Interviewer: The target is an SHSP domain-containing protein from Haloarculaceae, a member of the small heat shock protein family.

Its sequence is: MVTHHPAKGVELYREDDAFVVLVELSGFDREDVDLRWHDRHLHVEAERHDPGERSRVFHRSIGLPRSIREADITATIEDGVLEVTLPLDDREREGRRIDIT

The starting 92-residue minibinder is: LKLRVTVTVKIKIKGPVEFKLTVGLDPDDPNILVLKVRFNDDDYTFKFFLDPDGDNDYEIDFTMTDGDYEIDIKIKIDDDNNVKVTVKIEEL

Modelled complex:
Amino acid sequence: MVTHHPAKGVELYREDDAFVVLVELSGFDREDVDLRWHDRHLHVEAERHDPGERSRVFHRSIGLPRSIREADITATIEDGVLEVTLPLDDREREGRRIDIT
Amino acid sequence: LKLRVTVTVKIKIKGPVEFKLTVGLDPDDPNILVLKVRFNDDDYTFKFFLDPDGDNDYEIDFTMTDGDYEIDIKIKIDDDNNVKVTVKIEEL
């Protein structure tokens, strides 16, 4: 069995009512990572200084194509992988009613 | 499924470089677009769900500084499934 070398990058999947974003963060601890949601974008930043090495700085901005229920976003990090679940906000599909006067 | 891919690569490194970029659909799931970037011994993978009903305007800005290099990968997919990829790699 060939052991996979962890790929750097971003994987974005769709479940029934949510997006799931996977971010490879090997080499960072949970306290090194800042995760924010703003204006359709998920922001992942990480910074780590190792003695005798240059700083490792990491920024990912991921703009999603659908509206997200921000209050229900969840995230876990295990084995160097950040998993973020972003539930869809169905209200955006209804559109905005415009009154005629 | 209609895909139009535009790729721009800028590599500012003195010396030999191995670089490969592939874009295509996942052979096991045709609703998944897979973009892979290999730079020397580093592999970067991006996967995106493409809803056949539309609404696929994703924006990715991936920046990382790792030792001797800075890599910046920007990916934009619009609602018509036009995929624009910009890769910039610069020696620090």

Where do they meet?

Designer: Along two target strands. Binder strand 4 pairs with the backbone of target Lys8, Val10 and Leu12, and strand 5 with target Val57, His59, Ser61 and Gly63. All structures and outcomes here are computed predictions, not measurements.

Interviewer: In the first round, is binding impaired by the binder substitution Lys47→Glu?

Designer: Yes, severely, the prediction says. Lys47 pairs through its backbone with target Val10 and Leu12 and lies against Glu11. With glutamate, no reliable pose emerges, possibly because the two negative charges repel.

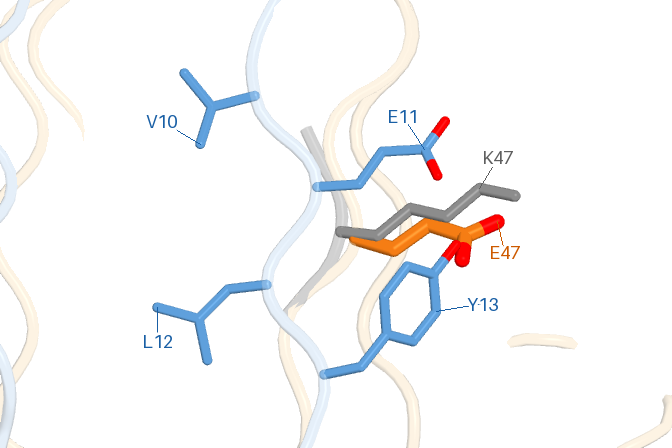
Lys47→Glu overlaid on the earlier pose, with the old side chain gray, the new one orange, and target Val10, Glu11, Leu12 and Tyr13 blue. Dashes in these pictures mark polar contacts in a single prediction; some don't hold up in repeat predictions, and the text doesn't count them.

Interviewer: If Phe46→Tyr + Ile60→Gln were adopted, would it be worth keeping?

Designer: No, predicted binding declines sharply. Phe46 rests on target Gly9 and Val10, and Ile60 on target Ile62. Adding polarity may disturb these nonpolar contacts, but the variant has no dependable pose to inspect.

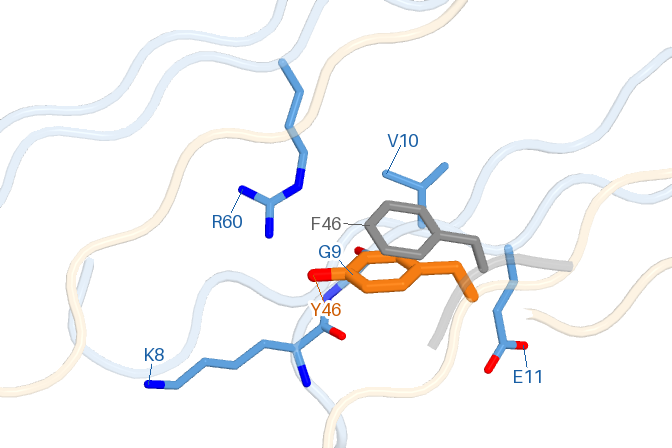
Phe46→Tyr overlaid on the earlier pose, near target Gly9, Val10 and Arg60.

Interviewer: Does Tyr44→Phe + Asp55→Pro + Glu59→Asp retain, exceed or fall short of the running best's binding?

Designer: It is predicted to exceed it, and all three carry forward. Phe44 still lies against target Lys8. Pro55 keeps the contact with target Arg66 and adds Pro65, perhaps also stiffening the binder loop. The shorter Asp59 keeps its backbone pairing with target Gly63 but loses the hydrogen bond to His41, and binder Tyr58 leaves target Phe19. No one substitution can take the credit.

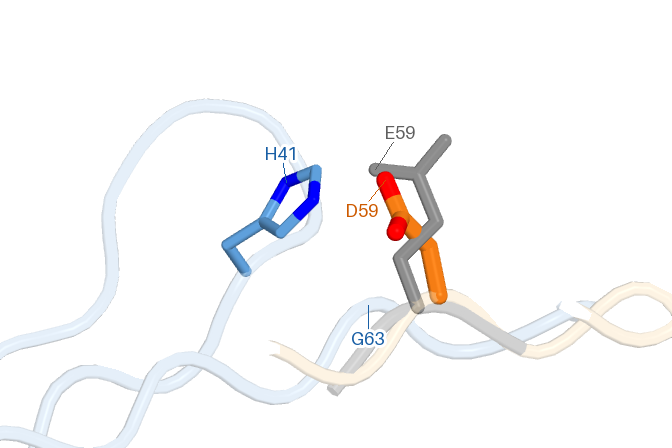
Glu59→Asp beside target His41 and Gly63.

Interviewer: Claim: Lys47→Tyr binds better than the running best. Agree or disagree?

Designer: Disagree; it is predicted to bind far worse, with no convincing placement. A neutral ring may be a poor replacement for a flexible, positive side chain beside target Glu11.

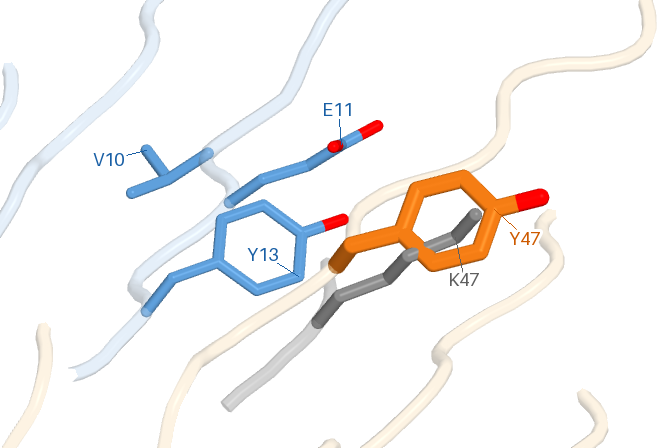
Lys47→Tyr overlaid on the earlier pose, near target Val10, Glu11 and Tyr13.

Interviewer: What about Lys47→Gln + Asp59→Thr? Worth it?

Designer: Probably not; binding is predicted to fall steeply. The binder shifts, so Gln47 pairs with target Ser61 instead of Val10 and Leu12. Thr59 leaves target Gly63 without finding a stable partner, and binder Thr45 loses its backbone bond to target Lys8.

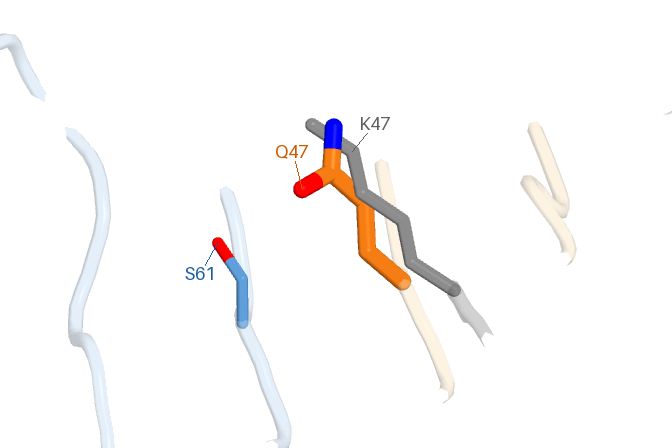
Lys47→Gln near target Ser61, with the old binder overlaid on the new pose.

Interviewer: Would Phe46→Tyr + Asn56→Leu + Asp66→Ser be a step backward?

Designer: Yes, modelled binding worsens. Tyr46 holds target Val10 but loses Gly9, while positions 56 and 66 give up faint contacts with target Pro65 and Arg56. Binder Phe48 gains target Leu12, but binder Asp57 and Tyr58 lose target Pro65 and Leu64, respectively. The cost may be spread over several places.

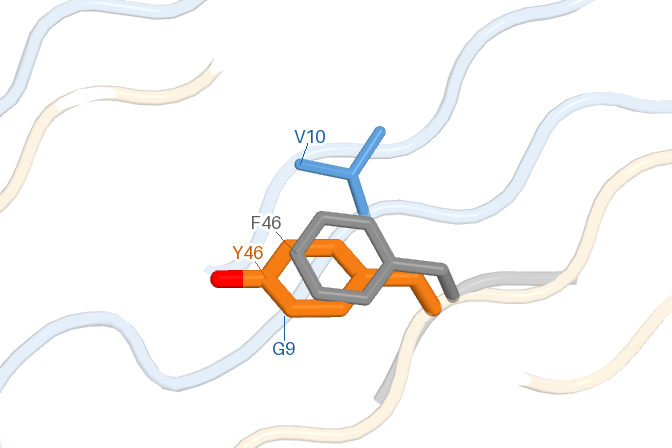
Phe46→Tyr beside target Gly9 and Val10.

Interviewer: Is binding impaired by Lys47→Tyr + Asp51→Glu + Asn56→Phe?

Designer: Yes, heavily in the prediction, and the pose becomes uncertain. Beforehand, Asp51 forms a salt bridge with target Arg14 and Asn56 grazes target Pro65. Tyr47 alone is already very costly, so this says little about the other two.

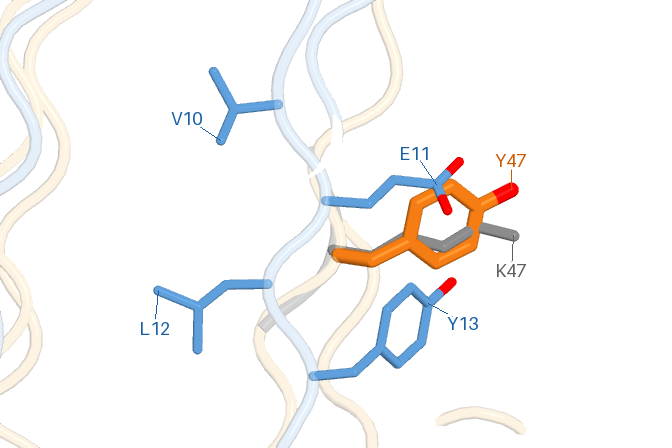
Lys47→Tyr overlaid on the earlier pose, near target Val10, Glu11, Leu12 and Tyr13.

Interviewer: Would Phe46→Ile + Lys47→His + Pro55→Ser be worth keeping?

Designer: No, computed binding declines greatly. His47 preserves lysine's contacts, but Ile46 only brushes target Val10, and Ser55 lets go of target Pro65 and Arg66. Elsewhere, a backbone bond to target Lys8 and packing against Ile62 and Leu64 disappear. New contacts from binder Phe48 and Phe62 apparently cannot compensate.

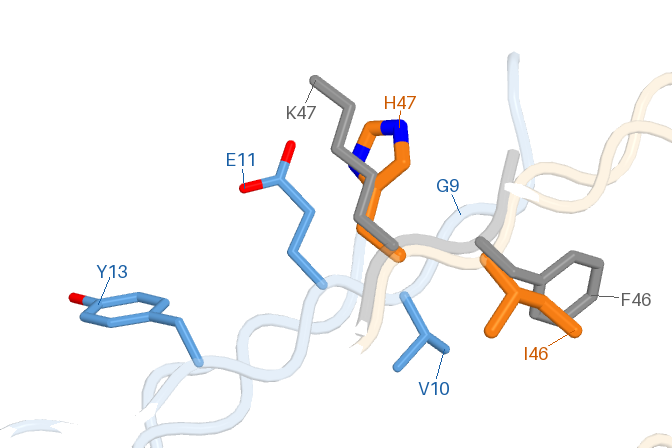
Lys47→His + Phe46→Ile beside target Gly9, Val10, Glu11 and Tyr13.

Interviewer: Does Gly67→Asp + Lys74→Asp match, exceed or fall short of the running best?

Designer: It exceeds it in predicted binding, so both are kept. Gly67's backbone hydrogen bond to target Arg54 gives way to Asp67 resting against that arginine. Position 74, on strand 6, has no lasting target contact before or after. Added negative charge may suit this arginine-rich site, though the two effects cannot be separated.

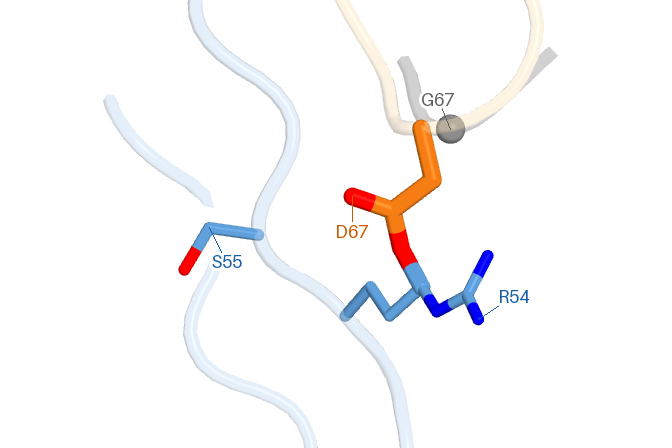
Gly67→Asp beside target Arg54 and Ser55.

Interviewer: Claim: Phe46→Ile + Tyr58→Phe + Asp61→Gly makes a better binder. Agree?

Designer: Disagree; it is expected to bind worse. Phe58 adds target Phe19 to its contacts, and Gly61 still pairs with target Ser61. However, Ile46 loses target Gly9 and scarcely reaches Val10, while binder Phe62 loses target Gly9 and Phe58. Thinner packing or a more flexible strand could be responsible.

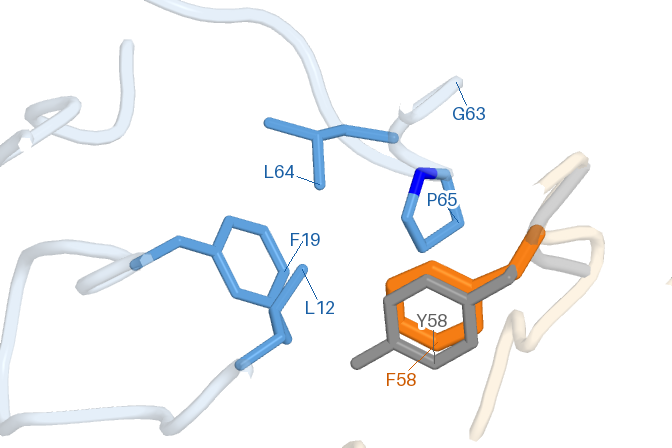
Tyr58→Phe among target Leu12, Phe19, Leu64 and Pro65.

Interviewer: Consider Phe44→Tyr + Asp59→Glu. Worth it?

Designer: Probably not; a drop in binding is predicted. Tyr44 stays against target Lys8 and Glu59 gains a hydrogen bond to target His41, while binder Phe62 loses target Gly9. Both substitutions restore starting residues with Pro55 still present, which suggests that at least one of Phe44 and Asp59 helps.

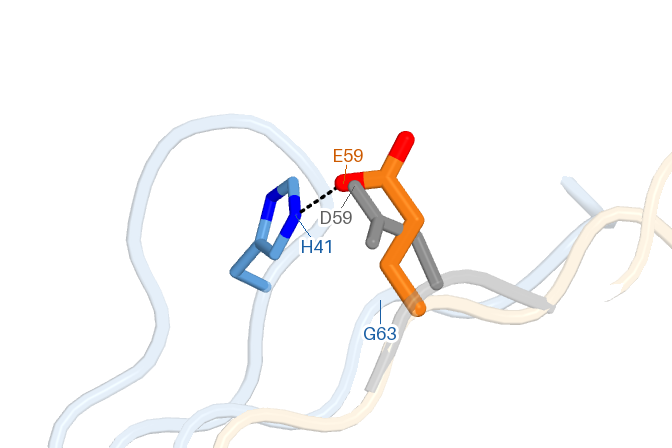
Asp59→Glu beside target His41 and Gly63.

Interviewer: Would Phe46→Ser + Lys47→Ile + Asp59→Ser be a step backward?

Designer: Yes, a large one in predicted binding. The binder sits differently: Ile47 pairs with target Ser61 and Gly63, formerly strand 5's partners. Ser46 merely grazes target Ser61, and Ser59 target Asp39, so all three positions lose their previous contacts.

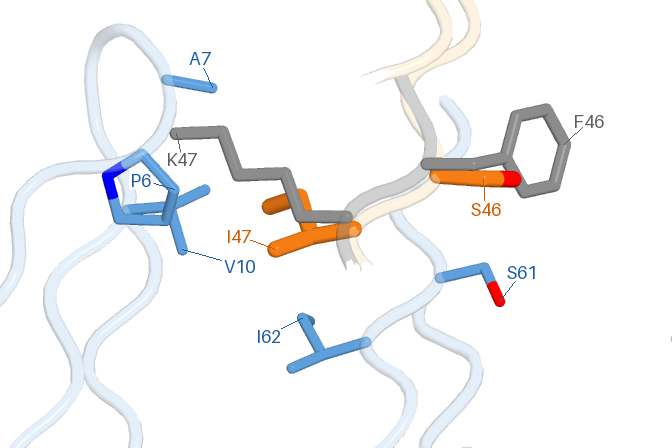
Lys47→Ile + Phe46→Ser near target Pro6, Val10, Ser61 and Ile62, with the old binder overlaid on the new pose.

Interviewer: Is binding impaired by Lys47→His + Asp66→Glu?

Designer: Yes, it is predicted to be much weaker. Yet His47 keeps lysine's contacts and adds a hydrogen bond to target Tyr13, while Glu66 keeps the salt bridge to target Arg56 and adds one to Lys8. The contacts don't explain the loss. Histidine is mostly neutral, so the missing positive charge may matter.

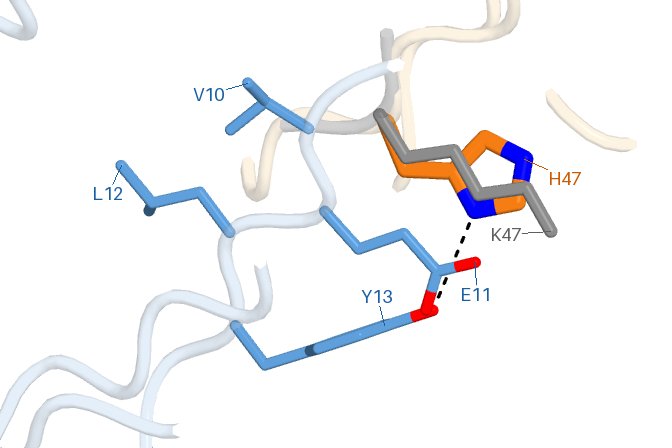
Lys47→His beside target Val10, Glu11, Leu12 and Tyr13.

Interviewer: If Tyr58→Glu + Asp61→Asn + Asp66→Asn were adopted, should it stay?

Designer: No, predicted binding falls sharply, and no trustworthy pose remains. Glu58 would put a charge where the ring meets the nonpolar target residues Leu12, Leu64 and Pro65. Asn66 cannot form the salt bridge to target Arg56, although Asn61 could in principle keep its backbone pairing. Their separate costs are unknown.

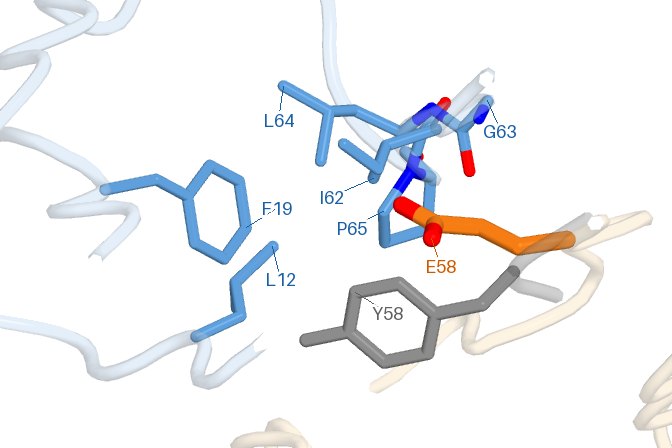
Tyr58→Glu overlaid on the earlier pose, among target Leu12, Phe19, Leu64 and Pro65.

Interviewer: Does Tyr58→Phe + Asp59→Glu retain, exceed or fall short of the running best's binding?

Designer: It falls short, as modelled. Phe58 again adds target Phe19, Glu59 keeps the pairing with target Gly63, and binder Phe62 loses target Gly9. Each substitution also appears in another losing round, so either could be at fault.

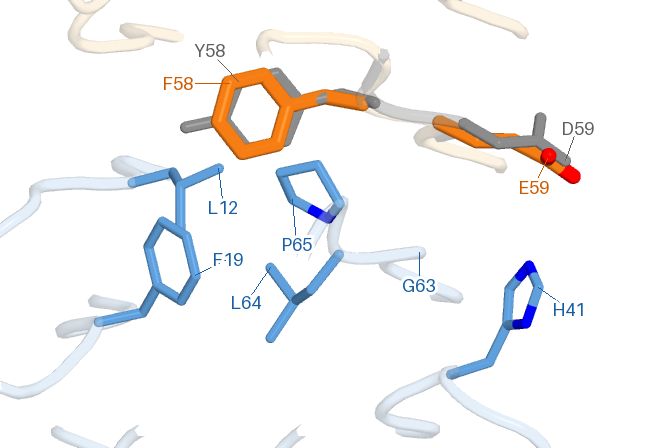
Tyr58→Phe + Asp59→Glu near target Leu12, Phe19, His41, Gly63 and Pro65.

Interviewer: Claim: Phe48→Ile binds better than the running best. Agree or disagree?

Designer: Agree, it is predicted to bind better, and it becomes the running best. On strand 4, Phe48 lightly touches target Val10 and Leu12, whereas Ile48 brushes only Leu12. Binder Ile60 also eases off target Ile62. These contacts don't account for the gain; perhaps the β-branched isoleucine suits the binder's own strand.

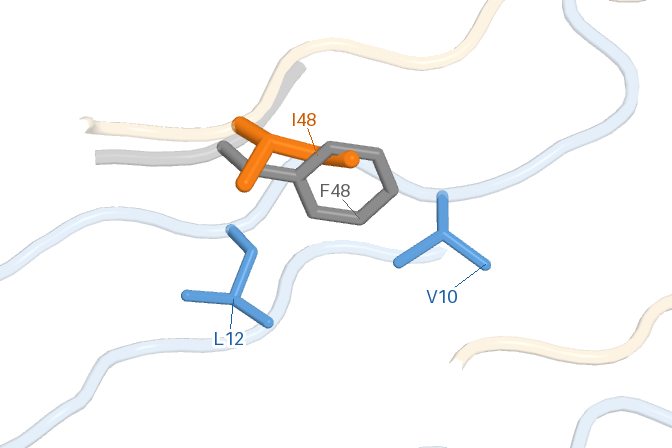
Phe48→Ile beside target Val10 and Leu12.

Interviewer: How about Met64→Tyr? Worth it?

Designer: Probably not; a large loss of binding is expected. Met64, on strand 5, lies against target Arg56 and Phe58. Tyrosine trades Arg56 for target Lys8. Binder Asp42 loses its salt bridge to target Arg56, and binder Phe46 and Phe62 both leave target Gly9. The rigid ring may fit less well than flexible methionine.

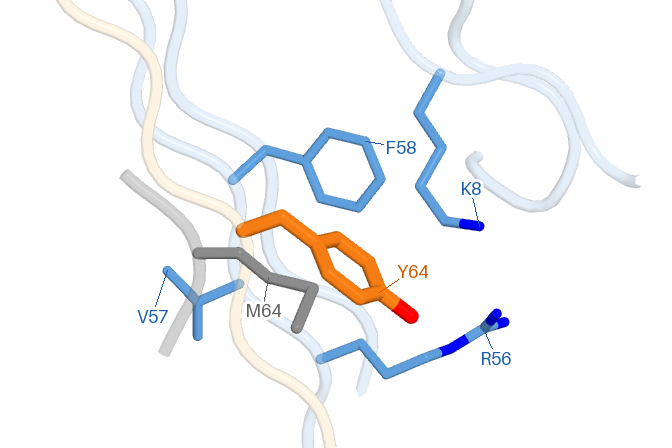
Met64→Tyr among target Lys8, Arg56, Val57 and Phe58.

Interviewer: Would Phe44→Tyr + Met64→Asp be a step backward?

Designer: Yes, computed binding worsens greatly. Tyr44 still meets target Lys8, but Asp64 makes no sustained contact, plausibly being too short and polar to cover target Phe58. Binder Asp42 again loses target Arg56, although binder Asp51 gains a salt bridge to target Arg66.

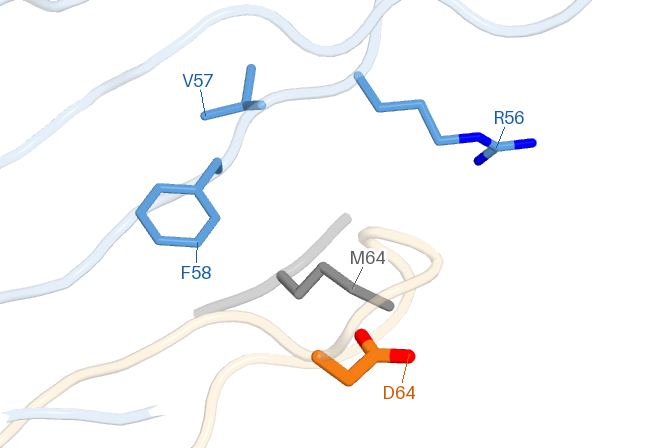
Met64→Asp near target Arg56, Val57 and Phe58.

Interviewer: Is binding impaired by Phe44→Tyr + Ile48→Phe + Ile60→Val?

Designer: Yes, severely, by prediction. Positions 44 and 48 keep their contacts, and Val60 meets target Ile62 more fully than Ile60 does. However, binder Asp42 loses target Arg56, and binder Phe62 loses target Phe58. Undoing the favorable Ile48 probably contributes.

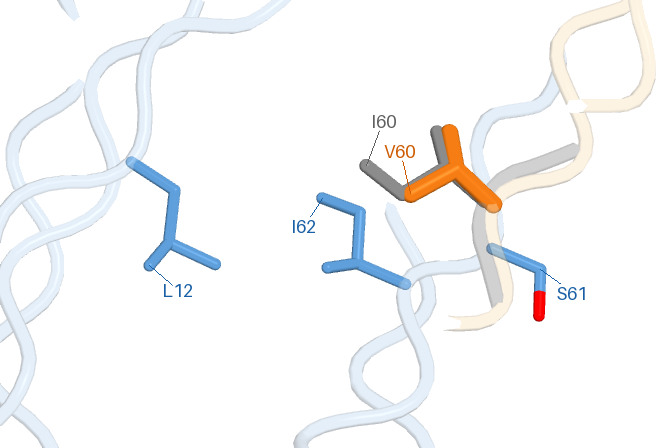
Ile60→Val beside target Leu12, Ser61 and Ile62.

Interviewer: Which design is best overall?

Designer: The one carrying Tyr44→Phe + Phe48→Ile + Asp55→Pro + Glu59→Asp + Gly67→Asp + Lys74→Asp. It is predicted to bind far better than the start, with a confidently modelled interface in which Asp59 does hydrogen-bond to target His41.

Its sequence is: LKLRVTVTVKIKIKGPVEFKLTVGLDPDDPNILVLKVRFNDDDFTFKIFLDPDGPNDYDIDFTMTDDDYEIDIDIKIDDDNNVKVTVKIEEL

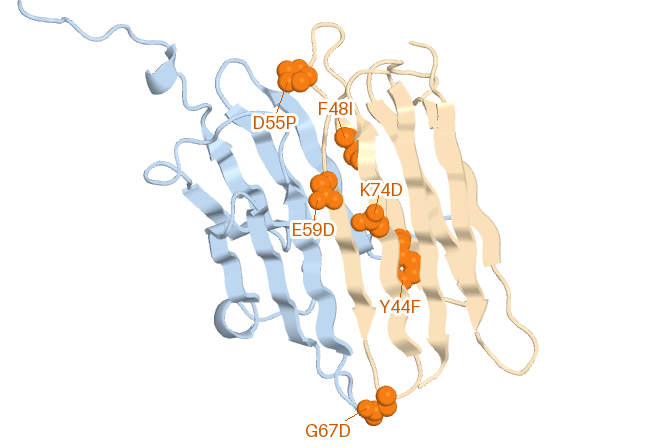
The final complex, with the target pale blue, the binder pale orange, and side chains that differ from the start as orange spheres.

Interviewer: What does this target want from a binder?

Designer: The predictions favor backbone pairing along two strands, through binder positions 45, 47 and 49 and positions 59, 61, 63 and 65. Single substitutions give the clearest side-chain preferences: positive Lys47 beside target Glu11, flexible, nonpolar Met64 against target Arg56 and Phe58, and isoleucine over phenylalanine at 48.

Less directly, the combined rounds favor phenylalanine at 44 and 46 along target Lys8 to Val10, Pro55 and Tyr58 around target Pro65, and the short Asp59. Aspartates at binder positions 42, 51, 66 and 67 face the target's basic Lys8, Arg14, Arg54 and Arg56.

The predictions argue against replacing Lys47 or Met64 and, more tentatively, against shrinking Phe46 or adding polarity at 46, 58 or 60. An extra hydrogen bond or salt bridge is not enough to justify a substitution, since several variants gain one and are still predicted to bind worse.